Substitutions in a minibinder against the antiterminator Rof

The target is the transcriptional antiterminator Rof from Gammaproteobacteria.

Target sequence: MTDDYRPVACSQHEAYEYAVLRQSMLDLNWHDEGGNRCRARVVPIDVVTRDRAEYLVVKQEDKVIRSIRLDRIIEAREVAGGEGQLDR

Starting binder sequence: DNGNEMIEVTAEEVFEIALEEFARENSVEVEKFLEIIRKRVKRQLKRYADGMAYAGDEGSYLKDDSVVEISKYDLIRVIEFAKRLFEIVANQ

Co-folded model of the target and the binder:
Amino acid sequence: MTDDYRPVACSQHEAYEYAVLRQSMLDLNWHDEGGNRCRARVVPIDVVTRDRAEYLVVKQEDKVIRSIRLDRIIEAREVAGGEGQLDR
Amino acid sequence: DNGNEMIEVTAEEVFEIALEEFARENSVEVEKFLEIIRKRVKRQLKRYADGMAYAGDEGSYLKDDSVVEISKYDLIRVIEFAKRLFEIVANQ
């Protein structure tokens, strides 16, 4: 019932910081605010803290920028060059 | 003694340790990225030191000379994080 943020492990936070600096493309899976499973290829552009939570700021293929709470990310996988899953 | 022993450091000290260790092992100009890396080191150091408080307060970011208390294990982790950031920049 509570939607309080639970900080992710430091190693996971660090991996996002590395990906931002590398400008890595990620195949990202997460749950949205309604609990629906989402998946997209994104480029992480920052890790930010606000409102007692941490977010990964990403740019999707359609140039939409989205902030995703770190504790709602299910999986993030670097996309090897030229390969890559599309959408969602 | 052991990695759980607590010590006091500033963000500036942690950044300088990481930079010195990286520079000793490499010869690379990273000047334009130093501010970016320093900001991330401050963020990571606070995250290890404050835990729950970090998650809630945008206004309490560390200054370069802020003193924090951190375990030796966690200090090593922050230093290695910073060195990894320098490596990433150096390979660009």
């Amino acid at each position: 019932m509570t939607d309080d943020y639970r900080p992710v492990a430091c190693s996971q936070h660090e991996a996002y910081e590395y990906a931002v600096l590398r400008q890595s493309m990620l195949d990202l899976n997460w749950h949205d605010e309604g609990g629906n499973r989402c998946r997209a290829r994104v480029v992480p552009i920052d890790v930010v803290t606000r409102d007692r939570a941490e977010y990964l700021v990403v740019k999707q293929e359609d140039k939409v920028i989205r902030s995703i709470r770190l504790d709602r990310i299910i999986e993030a996988r670097e996309v090897a060059g030229g390969e890559g899953q599309l959408d969602r | 003694d052991n990695g759980n022993e607590m010590i006091e450091v500033t963000a500036e000290e942690v950044f300088e340790i990481a930079l010195e260790e990286f520079a000793r092992e490499n010869s690379v100009e990273v000047e334009k990225f130093l501010e970016i890396i320093r900001k991330r080191v401050k963020r990571q150091l606070k995250r290890y030191a404050d835990g729950m408080a970090y998650a809630g307060d945008e206004g309490s970011y560390l200054k370069d000379d802020s003193v924090v208390e951190i375990s030796k294990y966690d200090l090593i982790r922050v230093i290695e994080f910073a060195k990894r950031l320098f490596e990433i920049v150096a390979n660009q």

All structures and outcomes described here are computed predictions, plausible but untested by experiment.

1. Tyr54Pro/Gly56Lys, in a loop of the starting design, is expected to give a stronger binder. Tyr54 only grazes target Thr49, whereas proline rests against target Tyr5, Arg52 and Glu54. Lys56 forms backbone hydrogen bonds with target Asp51 and Arg52, binder Glu58 does likewise with target Thr49, and binder Met52 meets target Ala9 and Cys10. The substitutions probably reshape the loop, although their effects cannot be separated. This variant becomes the current lead.

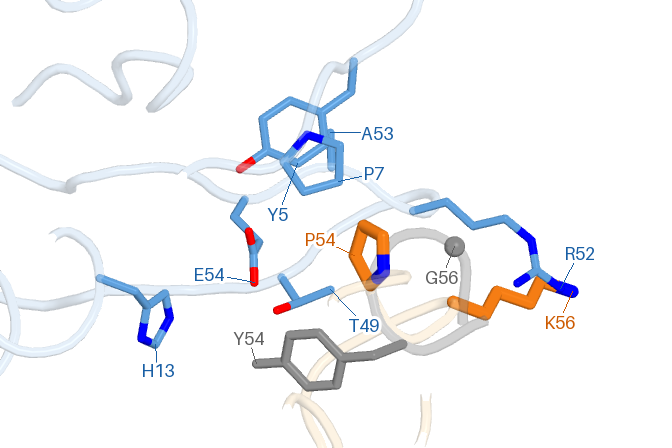
Tyr54Pro/Gly56Lys, with old side chains in gray, new ones in orange and target residues, including Tyr5, Thr49, Arg52 and Glu54, in blue. Dashes in these pictures mark polar contacts in a single prediction; only those that persist from model to model count as bonds in the text.

2. Adding Arg43Glu/Asp57Tyr to the current lead is expected to make a much weaker binder. Arg43, in binder helix 2, forms a salt bridge with target Glu17 and a hydrogen bond to the backbone of target Val47, while loop residue Asp57 hardly reaches the target. The variant cannot be placed reliably, but repulsion between the new glutamate and Glu17 is a plausible cause. Neither substitution is kept.

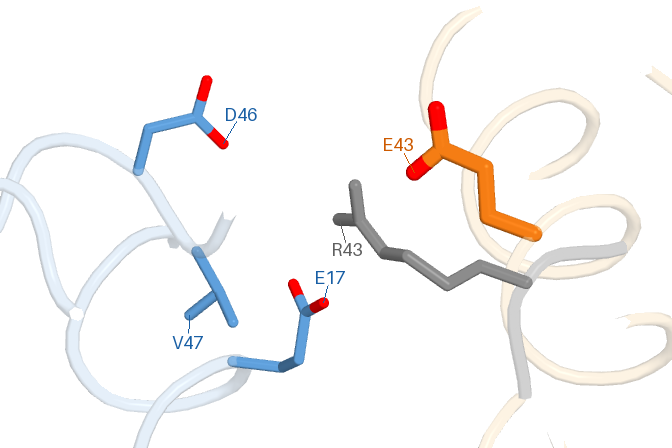
Arg43Glu beside target Glu17, Asp46 and Val47.

3. The Asn26Ser/Ile76Leu variant is expected to be a much stronger binder. Neither position, in a loop and helix 3 respectively, has a lasting target contact before or after. Binder Glu58 gains packing against target Thr49, but this hardly explains so large a change; an indirect effect on the binder's fold is possible. Both substitutions join the current lead.

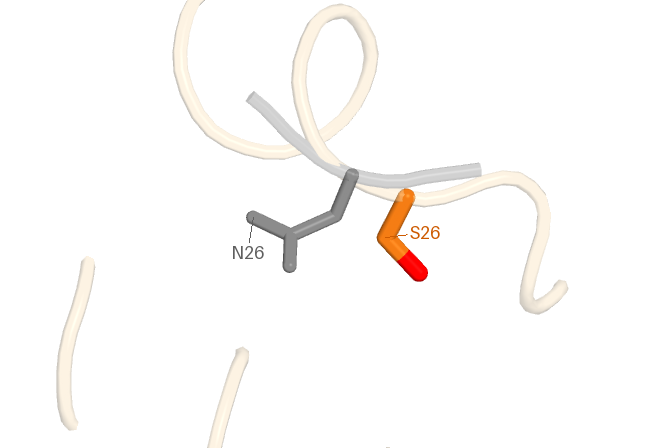
Asn26Ser, with no target residue near enough to be drawn.

4. Asp57Ser/Ile88Ala is expected to yield a much weaker binder and is dropped. Ile88, in helix 3, lies against target Tyr18, Leu21 and Arg22, and alanine no longer reaches Leu21. Ser57 makes no persistent contact, and binder Lys56 loses its backbone bond to target Asp51. Both reduced hydrophobic packing and a disturbed loop may contribute.

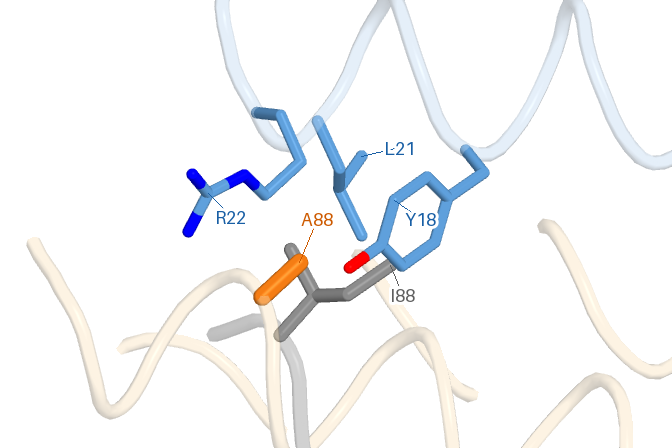
Ile88Ala with target Tyr18, Leu21 and Arg22.

5. With Pro54Lys/Ile88Tyr, a much weaker binder is expected, and the current lead stands. No dependable bound structure emerges. Lysine removes the rigid ring that fits against target Tyr5, Arg52 and Glu54, while tyrosine may be too bulky for the isoleucine's place beside target Tyr18 and Leu21.

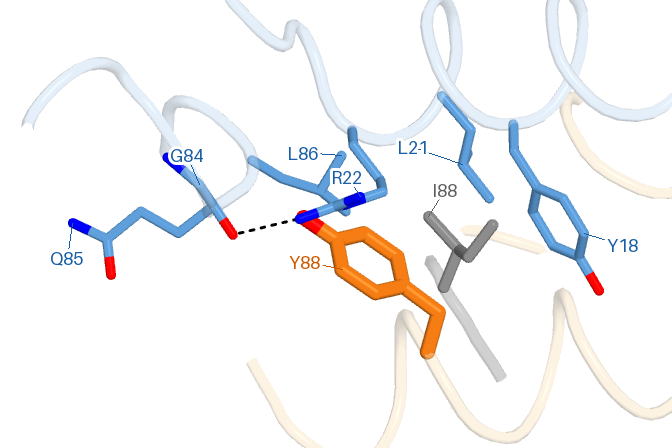
Ile88Tyr among target residues including Tyr18, Leu21 and Arg22.

6. The Ile36Arg/Ala55Gly variant is expected to be a weaker binder and is set aside. Position 36, in helix 2, only brushes target Leu21 with either side chain. Gly55 gains a backbone hydrogen bond with target Arg52, but binder Lys56 loses its own, and binder Arg40 leaves Leu21. The loop thus merely trades one bond for another, perhaps at the cost of glycine's extra flexibility.

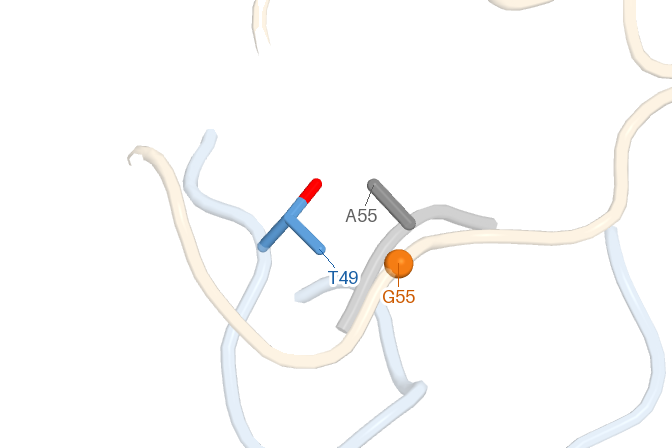
Ala55Gly near target Thr49.

7. Glu16Gln/Ala55Pro is expected to leave binding about the same. Position 16, in helix 1, stays out of the interface. Pro55 nestles against target Tyr5, Thr49, Arg52 and Ala53, far more contact than alanine makes, and binder Asp57 engages target Asp51 and Arg52. However, binder Met52 loses its packing and binder Arg40 its salt bridge to target Asp46. Gains and losses appear to cancel, and the current lead is retained.

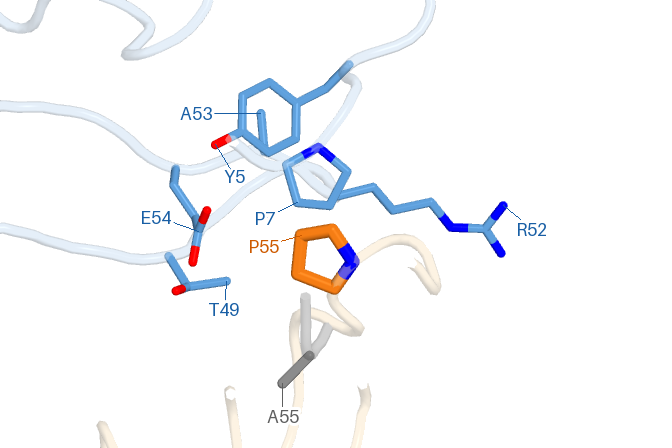
Ala55Pro with target residues including Tyr5, Thr49, Arg52 and Ala53.

8. From Arg43Met/Met52Ala, a weaker binder is expected. Met43 offers neither the charge that pairs with target Glu17 nor a hydrogen bond to the target Val47 backbone, although binder Arg40 takes over the latter. Ala52 gives up the packing against target Ala9 and Cys10. Either loss could be responsible, and the pair is discarded.

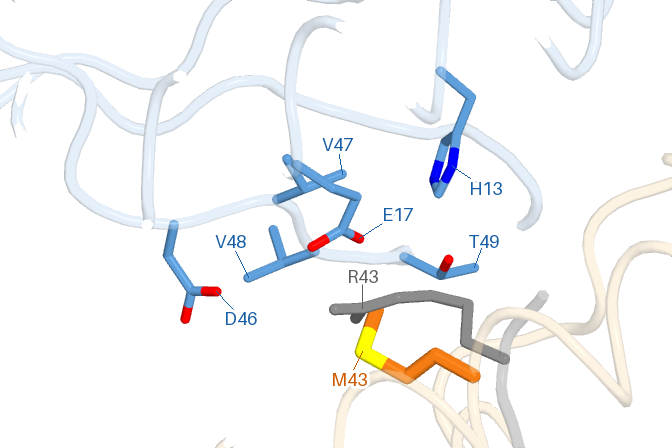
Arg43Met facing target residues including Glu17, Asp46 and Val47.

9. Tyr48Val/Arg84Trp is expected to produce a weaker binder and is not adopted. Tyr48, in helix 2, covers target Cys10 and hydrogen-bonds to target Glu14. Valine scarcely reaches Cys10 and has no hydroxyl, and binder Gln44 also loses its hold on Glu14. In helix 3, Trp84 lies against target Tyr18 just as arginine does, so the eroded network around Glu14 seems the likelier cause.

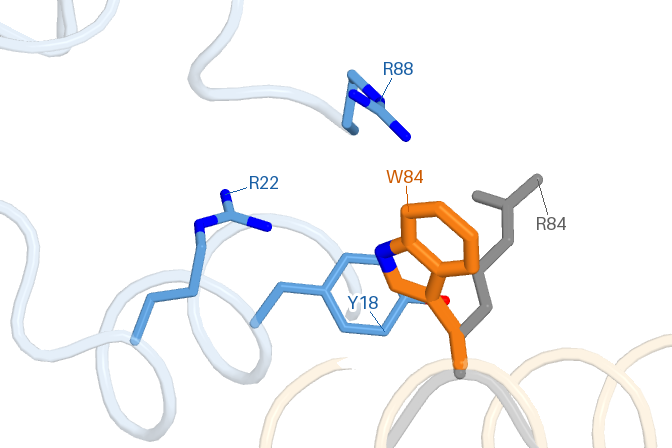
Arg84Trp with target Tyr18, Arg22 and Arg88.

10. The Lys56Leu/Ile88Val variant is expected to be a much weaker binder and is rejected. Leu56 touches target Arg52 but lacks the backbone bonds to that residue and target Asp51, and binder Glu58 loses its backbone bond with target Thr49. Val88 keeps target Leu21 and Arg22 but loses Tyr18. Even chemically modest substitutions can remove a contact, and both sites may share the cost here.

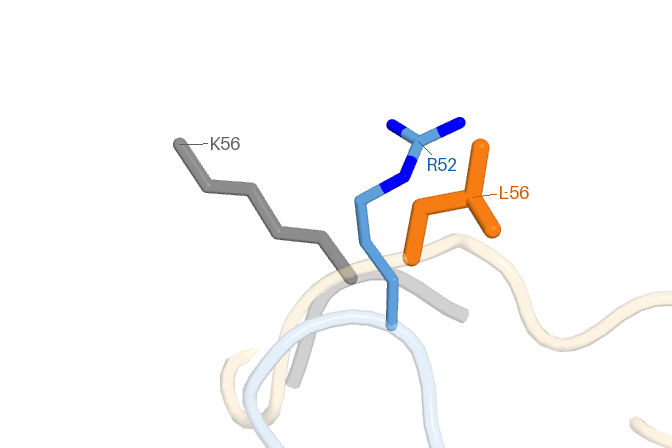
Lys56Leu next to target Arg52.

11. For Arg47Ala/Ile88Met, the expectation is a much weaker binder, so the current lead stays. Arg47, in helix 2, bonds to the target Val8 backbone, leans on target His13 and pairs with target Glu54. Alanine is too short and nonpolar to replace it, and flexible methionine may fit less well than branched isoleucine. Both explanations are inferences, since the variant has no reliable placement.

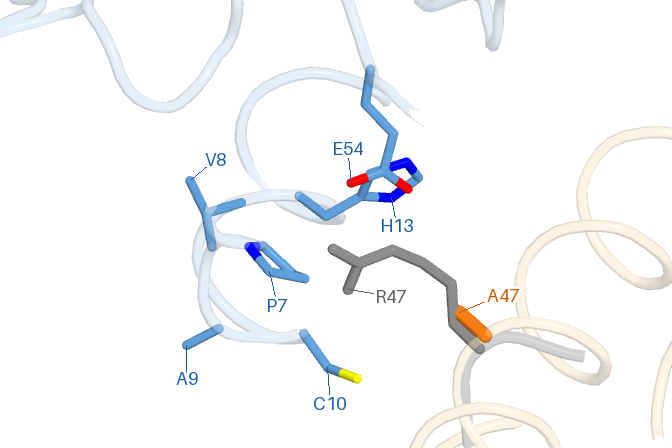
Arg47Ala, overlaid on the current lead's pose, with target residues including Val8, His13 and Glu54.

12. Arg43Val/Pro54Leu is expected to give a weaker binder and is not carried forward. Valine abandons the arginine's bonds to target Glu17 and Val47. Leu54 keeps only target Glu54 among the proline's partners, and binder Met52 comes away from target Ala9 and Cys10. Helix 2 and the loop both appear less firmly seated.

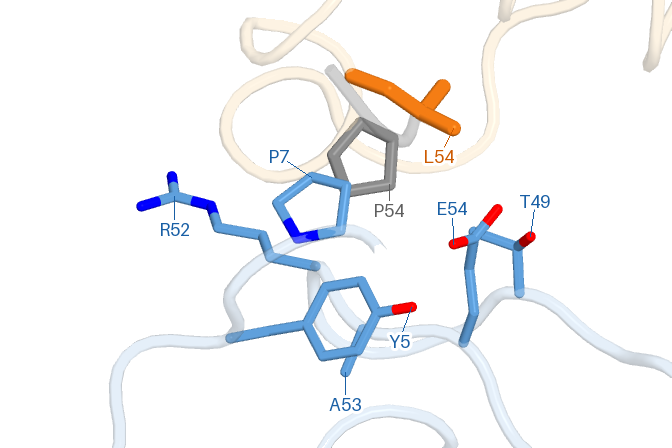
Pro54Leu among target residues including Tyr5, Arg52 and Glu54.

13. With Tyr48Gln/Asp57Met, the design is expected to be a much weaker binder, and neither substitution is kept. Its position on the target is uncertain. Glutamine can donate a hydrogen bond, but probably cannot both reach target Glu14 and cover target Cys10 as tyrosine does. Asp57 has little direct contact, although replacing it might alter the loop's shape.

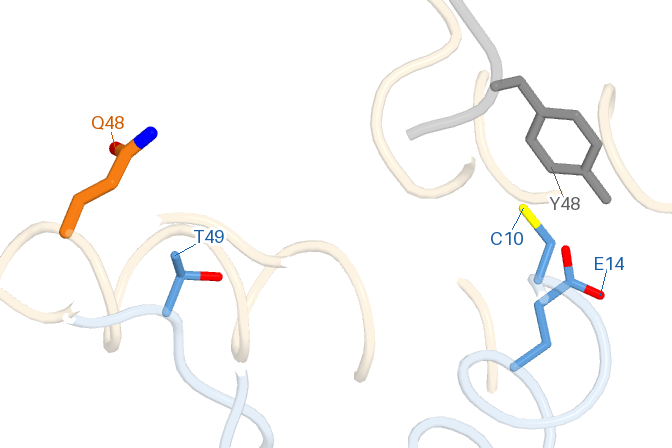
Tyr48Gln, overlaid on the current lead's pose, with target Cys10, Glu14 and Thr49.

14. Tyr61Asn/Ile88Trp is expected to make a much weaker binder and is discarded. Tyr61, in the loop, both hydrogen-bonds to target Thr49 and rests against it. Asparagine may be too short for that role and tryptophan too large for position 88, but there is no trustworthy model of the complex to distinguish these possibilities.

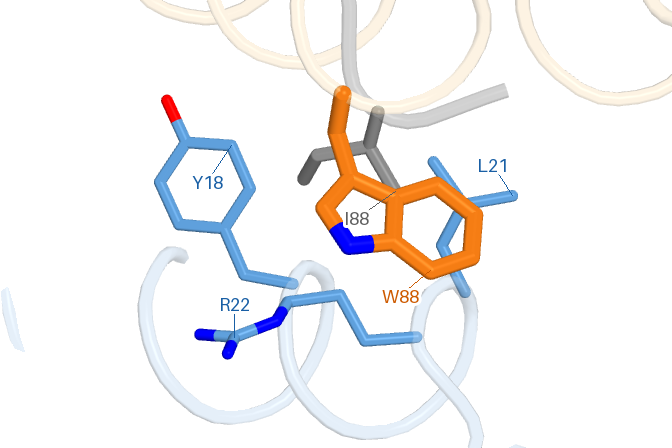
Ile88Trp beside target Tyr18, Leu21 and Arg22.

15. The Arg40Lys/Gln92Arg variant is expected to bind about as well as the current lead, which it does not replace. In helix 2, Lys40 preserves the salt bridge to target Glu17 but loses target Asp46 and Leu21. At the binder's C-terminus, Arg92 retains the hydrogen bond to the Leu21 backbone and adds contact with target Gln23. Either the preserved interactions suffice or the gain offsets the loss.

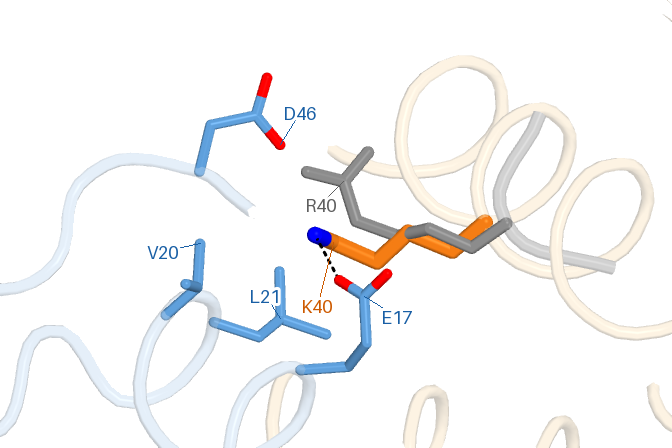
Arg40Lys with target Glu17, Val20, Leu21 and Asp46.

16. Arg40Tyr/Tyr61Phe is expected to result in a weaker binder and is dropped. Tyr40 still touches target Leu21 but forfeits the salt bridges to target Glu17 and Asp46. Phe61, lacking the hydroxyl, no longer holds target Thr49. Aromatic bulk seems a poor replacement for these polar interactions, though the share of each substitution is unknown.

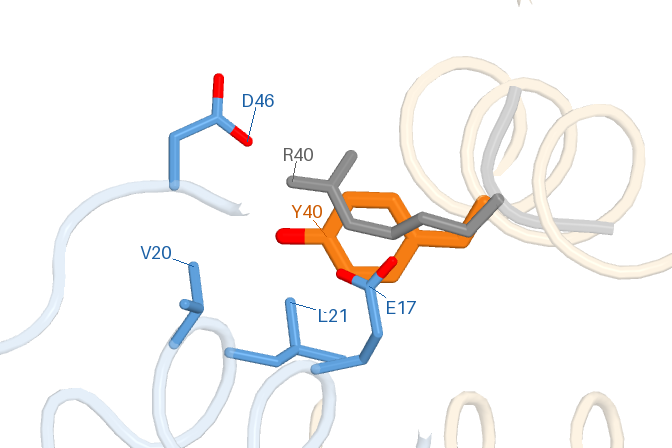
Arg40Tyr beside target Glu17, Val20, Leu21 and Asp46.

The best design overall is variant 3, which carries Asn26Ser/Tyr54Pro/Gly56Lys/Ile76Leu and is expected to be a much stronger binder than the starting design. Its interface is predicted with confidence.

Final binder sequence: DNGNEMIEVTAEEVFEIALEEFARESSVEVEKFLEIIRKRVKRQLKRYADGMAPAKDEGSYLKDDSVVEISKYDLLRVIEFAKRLFEIVANQ

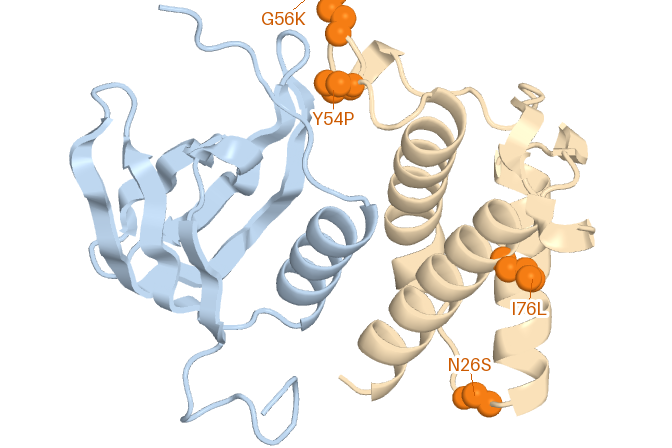
The final complex, with the target in pale blue, the binder in pale orange and side chains that differ from the start as orange spheres.

The predictions favor a binder that engages Rof in three regions, although paired substitutions make each single-residue preference an inference. Helix 2 should bring positive charges and hydrogen-bond donors to the target's acidic residues: binder Arg40 and Arg43 to target Glu17, binder Arg47 to target Glu54, and binder Gln44 and Tyr48 to target Glu14. Lysine appears tolerable at position 40, but variants that neutralize or reverse these charges, or replace Tyr48, are disfavored.

Helix 3 should cover target Tyr18 and Leu21 with the hydrophobic side chains of binder Phe81, Leu85, Ile88 and Val89. Isoleucine is the favored residue at position 88, since every variant with a smaller, larger or unbranched replacement is expected to be a much weaker binder.

In the binder's loop, the predictions favor Met52 and Pro54 for packing, Tyr61 for its hydrogen bond, and a shape that lets the backbone at Lys56 and Glu58 pair with target Thr49, Asp51 and Arg52. Substitutions that disturb this pairing are best avoided, and binder Asp57 is safest left alone. Away from the interface, binder Ser26 and Leu76 are favored together, for reasons the contacts do not reveal.